Researcher: The target is the BFN domain-containing protein from Staphylothermus marinus: MTEMSGELLLVKKIYGELVEQTIWFKNSTIPVVEARIKCLLENDELFQLDNVHPEVVFMLKKIDGEEIDDDRESIVDVIFSLEIVKDIMRHYLKRVIIDKFDHETRLYSAIAEFGNSSIEIRRTMIPSHAILLARLLEKPIYVRRELVMMQNRFYRGRK

The starting design is a 63-residue minibinder: SIKETVRIDLDDLTKDEFINVVRAPDNYYEGDEDNEKVQAFREHAKIVAERLGVDLDEIGVGQ

The two are predicted to dock like this:
């Protein structure tokens, strides 16, 4: 893989994590649980999304066969219980790409690519939602190499 | 069960660190807007944001 041909790195595996944090401000604290997604890439590097909505991590864990002590379904669960809807979506979704980083907001964006040999439609999505969609429809997930390199520089000093 | 917790001092963060941290309470306490601790955090976060030159309305939502 060359740098030009390797602008996209395939995600081999997805891990959902919950991290407990305590944020201190003056003499007060607020406890939070931060949900994160780690993507193991084809070159064995990691790419990480922070501040993911926890329900996405729970749904990813459910897809992976983990038991969730909550029998309530999300709107995504209900919609994809309709086999016709799921089959149509699986036919048209080709891939998901974590594509950009906005340096002012420090947020990533993903692209969901739909289509066939004649038509291509691209939708900009929240990355965790795009990952969930690709996992539900069993489609490949990619990360743009530039983002992996940028993130590695950001975390380089951490132990 | 008890989990290890990471301590984050809101007043000691750089601009980039603050932007990453300030989203966590909004994601975790979604729908719990009347929580007094959440309200206190938001008031203090506004002070820190002003000092760091961060517009909280422009930094968007989570990932």
């Amino acid at each position: 893989m060359t740098e030009m041909s390797g602008e996209l790195l395939l995600v081999k595996k997805i891990y959902g994590e919950l991290v407990e944090q305590t944020i201190w401000f003056k003499n007060s604290t607020i406890p939070v649980v931060e949900a994160r997604i780690k993507c193991l890439l084809e070159n064995d590097e990691l790419f990480q999304l922070d501040n993911v909505h926890p329900e996405v991590v729970f749904m990813l864990k459910k897809i992976d066969g983990e038991e969730i002590d909550d029998d309530r379904e999300s709107i995504v669960d209900v919609i994809f219980s309709l086999e016709i809807v799921k089959d149509i979506m699986r036919h048209y979704l080709k891939r998901v790409i974590i594509d950009k980083f906005d340096h002012e907001t420090r947020l990533y964006s993903a692209i969901a690519e739909f289509g066939n040999s004649s038509i291509e439609i691209r939708r900009t999505m929240i990355p965790s939602h795009a990952i969930l969609l690709a996992r539900l429809l069993e489609k490949p997930i990619y990360v743009r190499r530039e983002l992996v390199m940028m993130q590695n520089r950001f975390y380089r000093g951490r132990k | 069960s008890i989990k290890e917790t990471v301590r984050i001092d809101l007043d000691d963060l750089t601009k980039d660190e603050f932007i990453n941290v300030v989203r966590a309470p909004d994601n975790y306490y979604e729908g719990d807007e009347d929580n007094e601790k959440v309200q206190a955090f938001r008031e203090h976060a506004k002070i820190v944001a002003e000092r760091l030159g961060v517009d909280l309305d422009e930094i968007g939502v989570g990932q």

Where do they meet?

Modeller: The binder's first strand pairs with the target strand running from E20 to W24. Its helices cover the target's hydrophobic I23, F25, I30 and V32, while its first helix and C-terminus reach target residues D50, N51 and T105 to Y108. Every structure and binding effect here is computed, not measured. Each mutant is compared with the reference, the best design so far.

Researcher: Hypothetically, would I8->V with F41->M make binding worse or better?

Modeller: Far worse, by prediction. Loop residue I8 rests against target Q21 and I23, and F41, in the second helix, against target I23, F25 and I30. The mutant has no reliable placement, so neither mutation can be singled out.

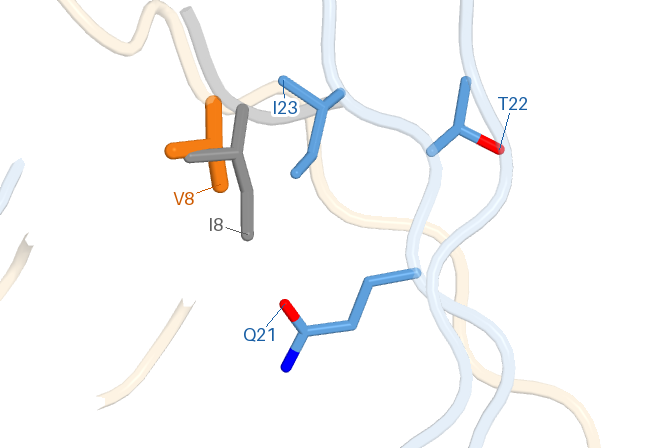
I8->V beside target Q21, T22 and I23, with the old side chain gray, the new one orange and the target blue. The close-ups each come from a single predicted structure, whose polar contacts are dashed; only those that persist from model to model count as bonds in the text.

Researcher: Is binding gained or reduced with P25->V and K37->Q?

Modeller: Gained, in the prediction. In the first helix, P25 touches target I23, I30 and V32, whereas valine keeps only I30. In the second, K37 only grazes the target, but glutamine hydrogen-bonds to target T29's backbone and lies against I30. That bond may help, as may removing a helix proline. This pair becomes the reference.

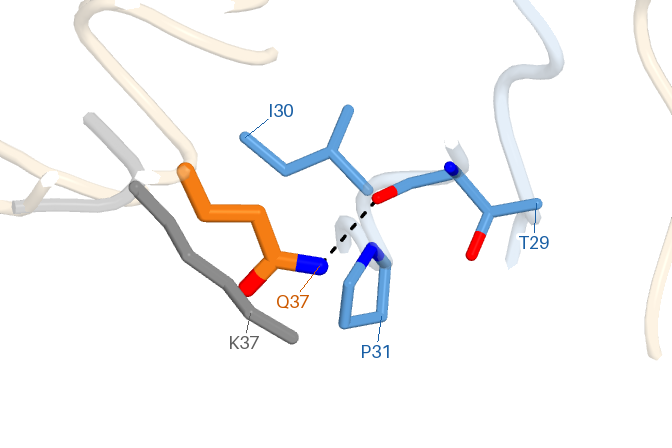
K37->Q near target T29, I30 and P31.

Researcher: Is N20->K with N27->E affinity-enhancing, affinity-reducing or neutral?

Modeller: Affinity-reducing, as modelled. Both lie in the first helix. K20 forms a salt bridge with target D50, and E27 reaches target H53 and P54, but N20's side-chain hydrogen bonds to target E34 and N51 disappear. An exposed salt bridge may be poor compensation.

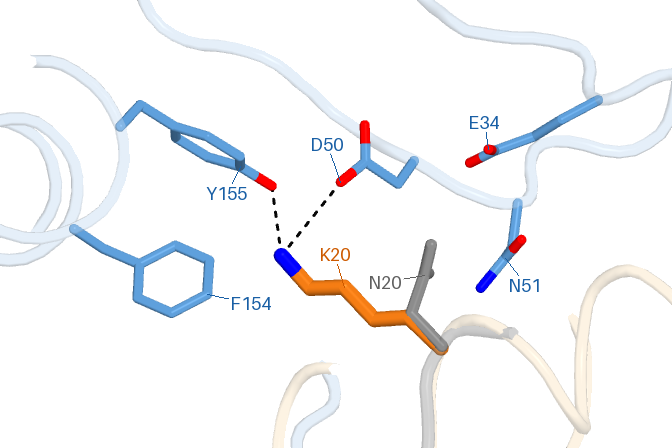
N20->K near target E34, D50 and N51.

Researcher: Do R7->K and N27->Q cost us any binding?

Modeller: No, predicted binding holds. Lysine lies on target W24 as the strand's arginine does, and position 27 still only skims the target around N51. The reference stays.

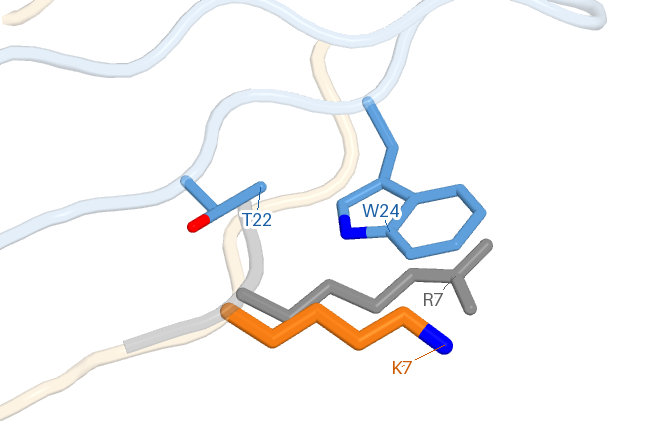
R7->K beside target T22 and W24.

Researcher: Does the R7->W, Q63->I mutant lose affinity?

Modeller: No, computed affinity is preserved. W7 covers target T22 as well as W24. The terminal I63 touches target H53 but gives up glutamine's hydrogen bonds to target N51, Y108 and S128. A gain may offset a loss, and neither mutation is kept.

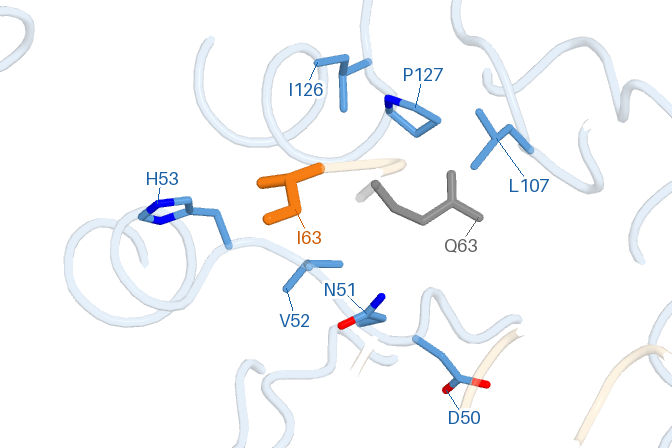
Q63->I near target N51, H53 and L107.

Researcher: Suppose E4->D and F41->Y were present. Would this be a poorer binder?

Modeller: No, it is predicted to be about as good. Strand residue E4 hardly reaches target E20, so shortening it sacrifices little. Tyrosine keeps an aromatic ring on target I23, F25 and I30. We keep the reference.

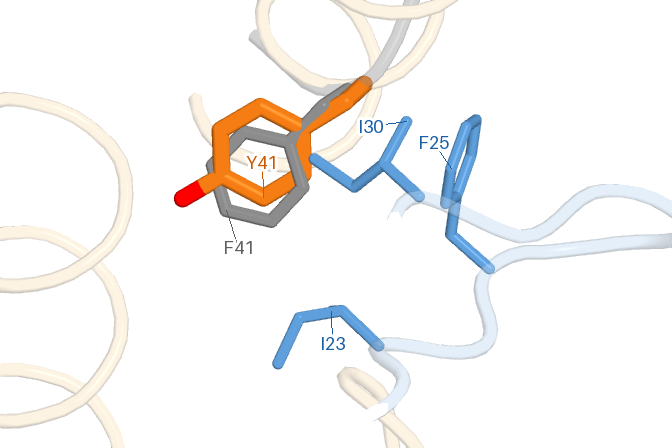
F41->Y against target I23, F25 and I30.

Researcher: Would R7->N with L10->A make binding worse or better?

Modeller: Neither, in the prediction. N7 hydrogen-bonds to target W24 instead of lying on it. In the loop, A10 loses leucine's contact with target I23 and F25 but retains the backbone bond to W24, suggesting that the leucine is dispensable. Neither is adopted.

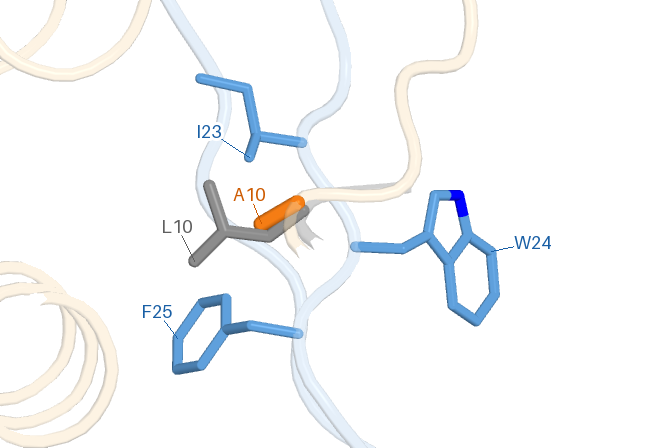
L10->A beside target I23, W24 and F25.

Researcher: Is binding gained or reduced with R23->Y and V25->S?

Modeller: Predicted binding is reduced. In the first helix, Y23 keeps arginine's contacts with target T105 and L107 and adds N51, but loses the bond to R106's backbone. S25 leaves target I30, and binder N20 loses contacts too. A small polar side chain probably suits this hydrophobic patch poorly, though either mutation could be responsible.

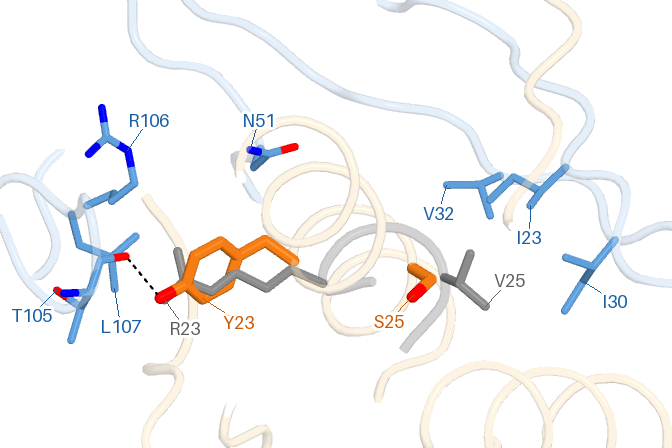
R23->Y and V25->S near target I30, V32, N51 and T105 to L107.

Researcher: How would you classify A24->N with K46->R?

Modeller: Neutral for predicted affinity. N24 preserves alanine's backbone bond to target N51 and adds contact with E34, while binder N20 loses some contacts. Position 46, in the second helix, has no lasting target contact either way. The reference stands.

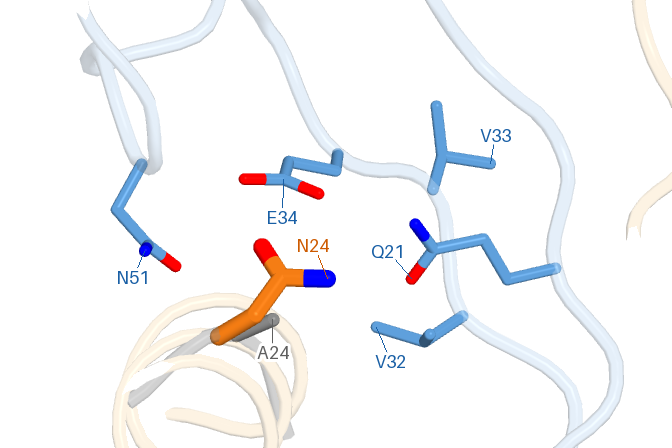
A24->N near target E34 and N51.

Researcher: Do A24->L and A40->V cost us anything?

Modeller: No, modelled binding holds. L24 reaches target V32, E34 and N51, and V40, in the second helix, sits on target F25 as alanine does. Binder N20 again loses contacts, perhaps cancelling any benefit of the added bulk. Neither is carried forward.

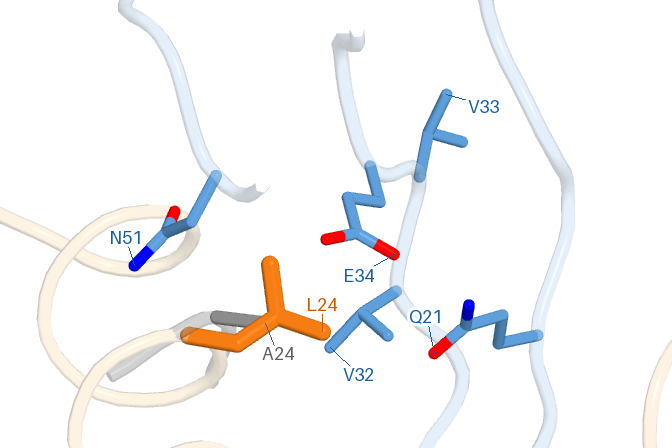
A24->L near target V32, E34 and N51.

Researcher: Does the D16->A, F41->L mutant lose affinity?

Modeller: No, predicted affinity is preserved. In the first helix, A16 still touches target R106 without aspartate's salt bridge. L41 keeps target I23 and F25 but loses I30. Neither that bridge nor an aromatic ring seems essential. The reference is unchanged.

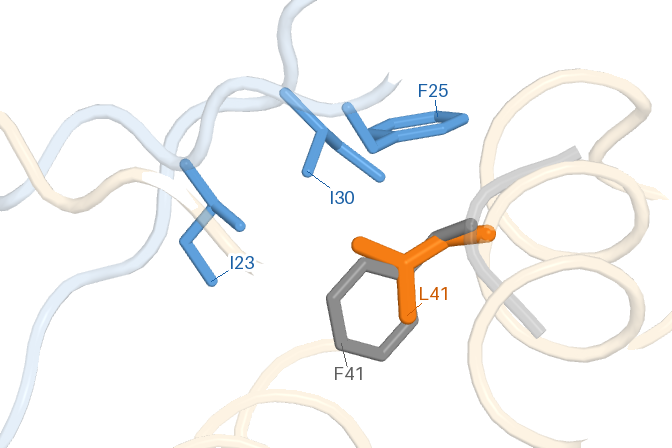
F41->L beside target I23, F25 and I30.

Researcher: Suppose V6->I and A24->P were present. Would it be a poorer binder?

Modeller: Yes, a far poorer one by prediction. I6 keeps the strand's backbone bonds, touching target V19 instead of Q21. P24 touches target E34 and N51, but the backbone bond to N51 goes, and binder N20 loses contacts. Leucine at 24 is tolerated with similar losses, so I suspect proline strains the helix, although V6->I is not cleared.

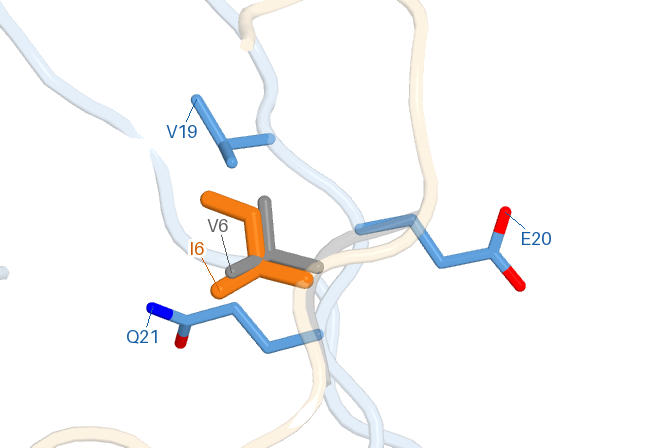
V6->I beside target V19, E20 and Q21.

Researcher: Would I8->V with L10->K make binding worse or better?

Modeller: Better, as computed. V8 moves from target Q21 and I23 to F25, keeping a backbone bond to W24, while K10 leaves the interface. Binder I2 replaces V6 in pairing with target E20. The strand appears to slide into a new register, perhaps because lysine prefers solvent to the leucine's hydrophobic site. I8->V also appears in the F41->M mutant, so context evidently matters. This is the new reference.

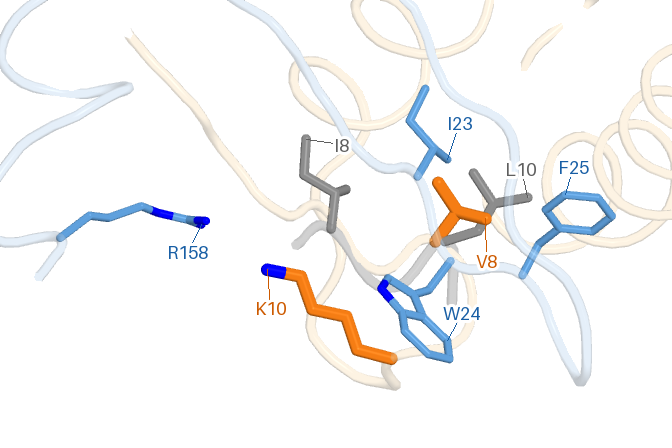
I8->V and L10->K near target I23, W24 and F25, with the old binder laid onto the new pose.

Researcher: Is binding gained or reduced with H44->R and Q63->N?

Modeller: Greatly reduced, in the prediction. H44, in the second helix, rests on target F25 and K26, and Q63 bonds to target N51, Y108 and S128. The mutant finds no dependable binding position, so its contacts cannot tell us why.

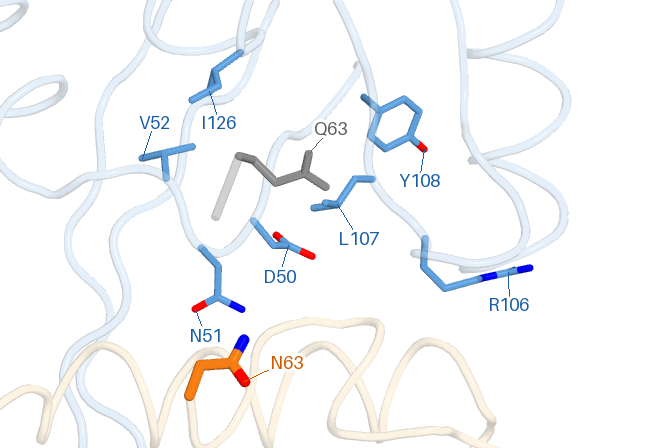
Q63->N overlaid near target D50, N51, L107 and Y108.

Researcher: Is N27->I with Q63->N enhancing, reducing or neutral?

Modeller: Affinity-enhancing, as modelled. I27 settles against target N51, which asparagine only brushes. The shorter N63 keeps glutamine's hydrogen bonds, adds one to target D50's backbone and touches L49. Both may contribute, and both enter the reference. This also makes H44->R the likelier cause of the previous loss.

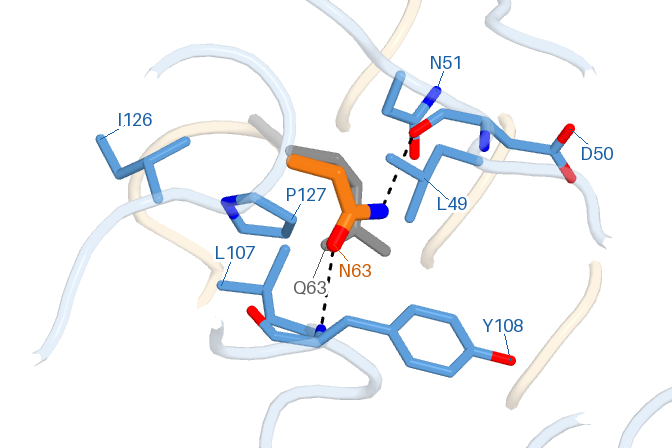
Q63->N near target L49, D50, N51 and Y108.

Researcher: Do K3->R and I59->E cost us any binding?

Modeller: Yes, a great deal of predicted binding is lost. Strand residue K3 lies against target E20 and loop residue I59 grazes target L107, but neither replacement holds a contact. The binder shifts, losing links to target D50, T105 and R106. Charge at 59 might disturb the binder's own packing, but the contacts leave the cause open.

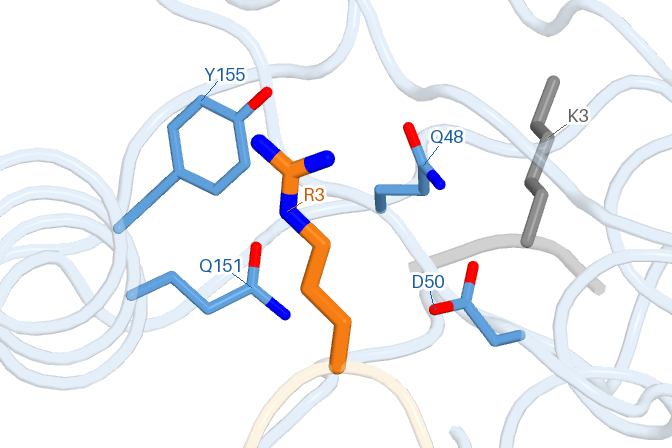
K3->R with target Q48, D50, Q151 and Y155, the old binder laid onto the new pose.

Researcher: Does the E17->A, V38->P mutant lose affinity?

Modeller: Yes, computed affinity falls steeply. Binder E17, in the first helix, forms a salt bridge with target R158, and V38 just reaches target I30. No convincing complex emerges. Losing the charge pair or putting proline in the second helix could each explain it.

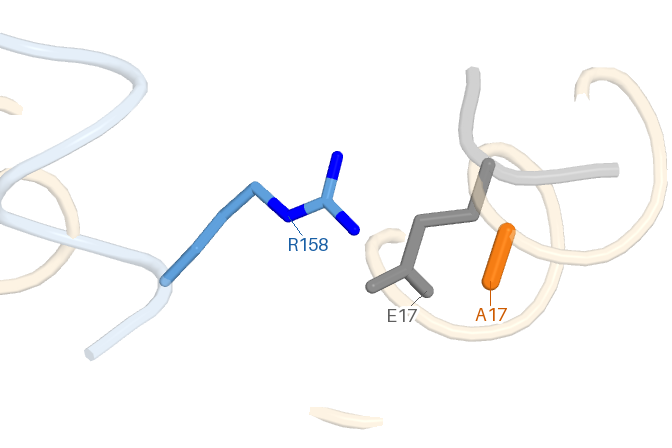
E17->A overlaid near target R158.

Researcher: Suppose N20->Y and V25->I were present. Would it be a poorer binder?

Modeller: Yes, it is predicted to be far poorer. N20 hydrogen-bonds to target D50 and N51, and V25 fits against target I30 and V32. Both replacements are larger and may crowd the interface, but the mutant's placement is too uncertain to check.

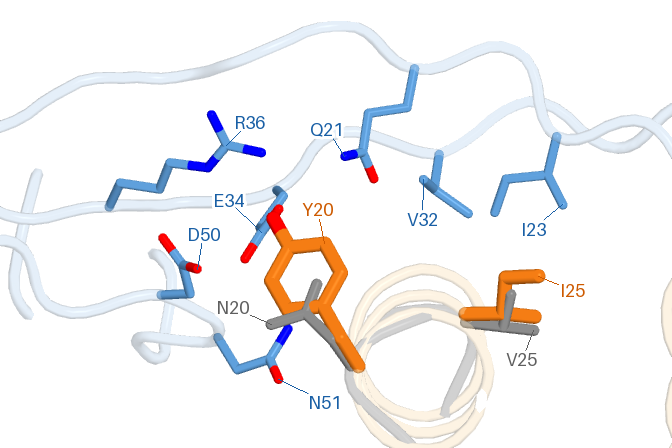
N20->Y and V25->I overlaid near target I23, V32, D50 and N51.

Researcher: Which design is best overall?

Modeller: The one carrying I8->V, L10->K, P25->V, N27->I, K37->Q and Q63->N. It is predicted to bind far better than the start, with a confidently modelled interface: SIKETVRVDKDDLTKDEFINVVRAVDIYYEGDEDNEQVQAFREHAKIVAERLGVDLDEIGVGN

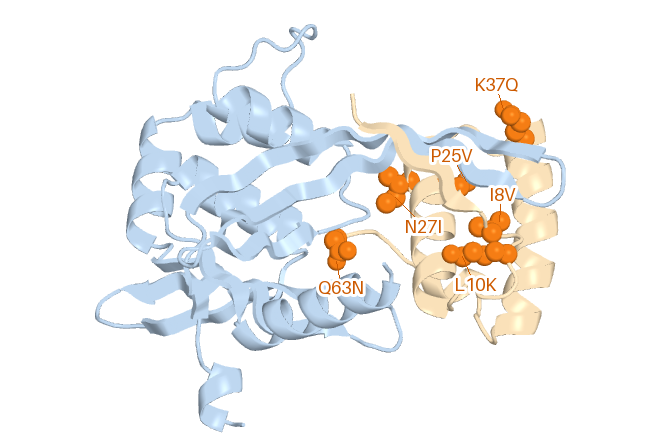
The final complex, with the target pale blue, the binder pale orange and the side chains that differ from the start as orange spheres.

Researcher: What does this target want from a binder?

Modeller: The predictions favor a strand whose backbone pairs with target E20, T22 and W24, here through binder I2, E4, V6 and V8. Position 7 accepts varied side chains, and lysine at 10 suits this register.

They favor hydrophobic cover for target I23, F25, I30 and V32, supplied by binder V8, V21, V25, Y28, Y29, A40 and F41, with H44 alongside. Leucine or tyrosine also serves at 41. Around that patch they favor amides: Q37 bonding to target T29's backbone, and N20 and N63 bonding to target D50 and N51, with I27 against N51. Binder R23 bonds to target T105's backbone, and binder E17 pairs with target R158.

They argue against proline within the helices, long or bulky residues at 20, serine or isoleucine at 25, arginine at 44 and glutamate at 59. Because every mutation comes paired with another, each of these preferences remains an inference.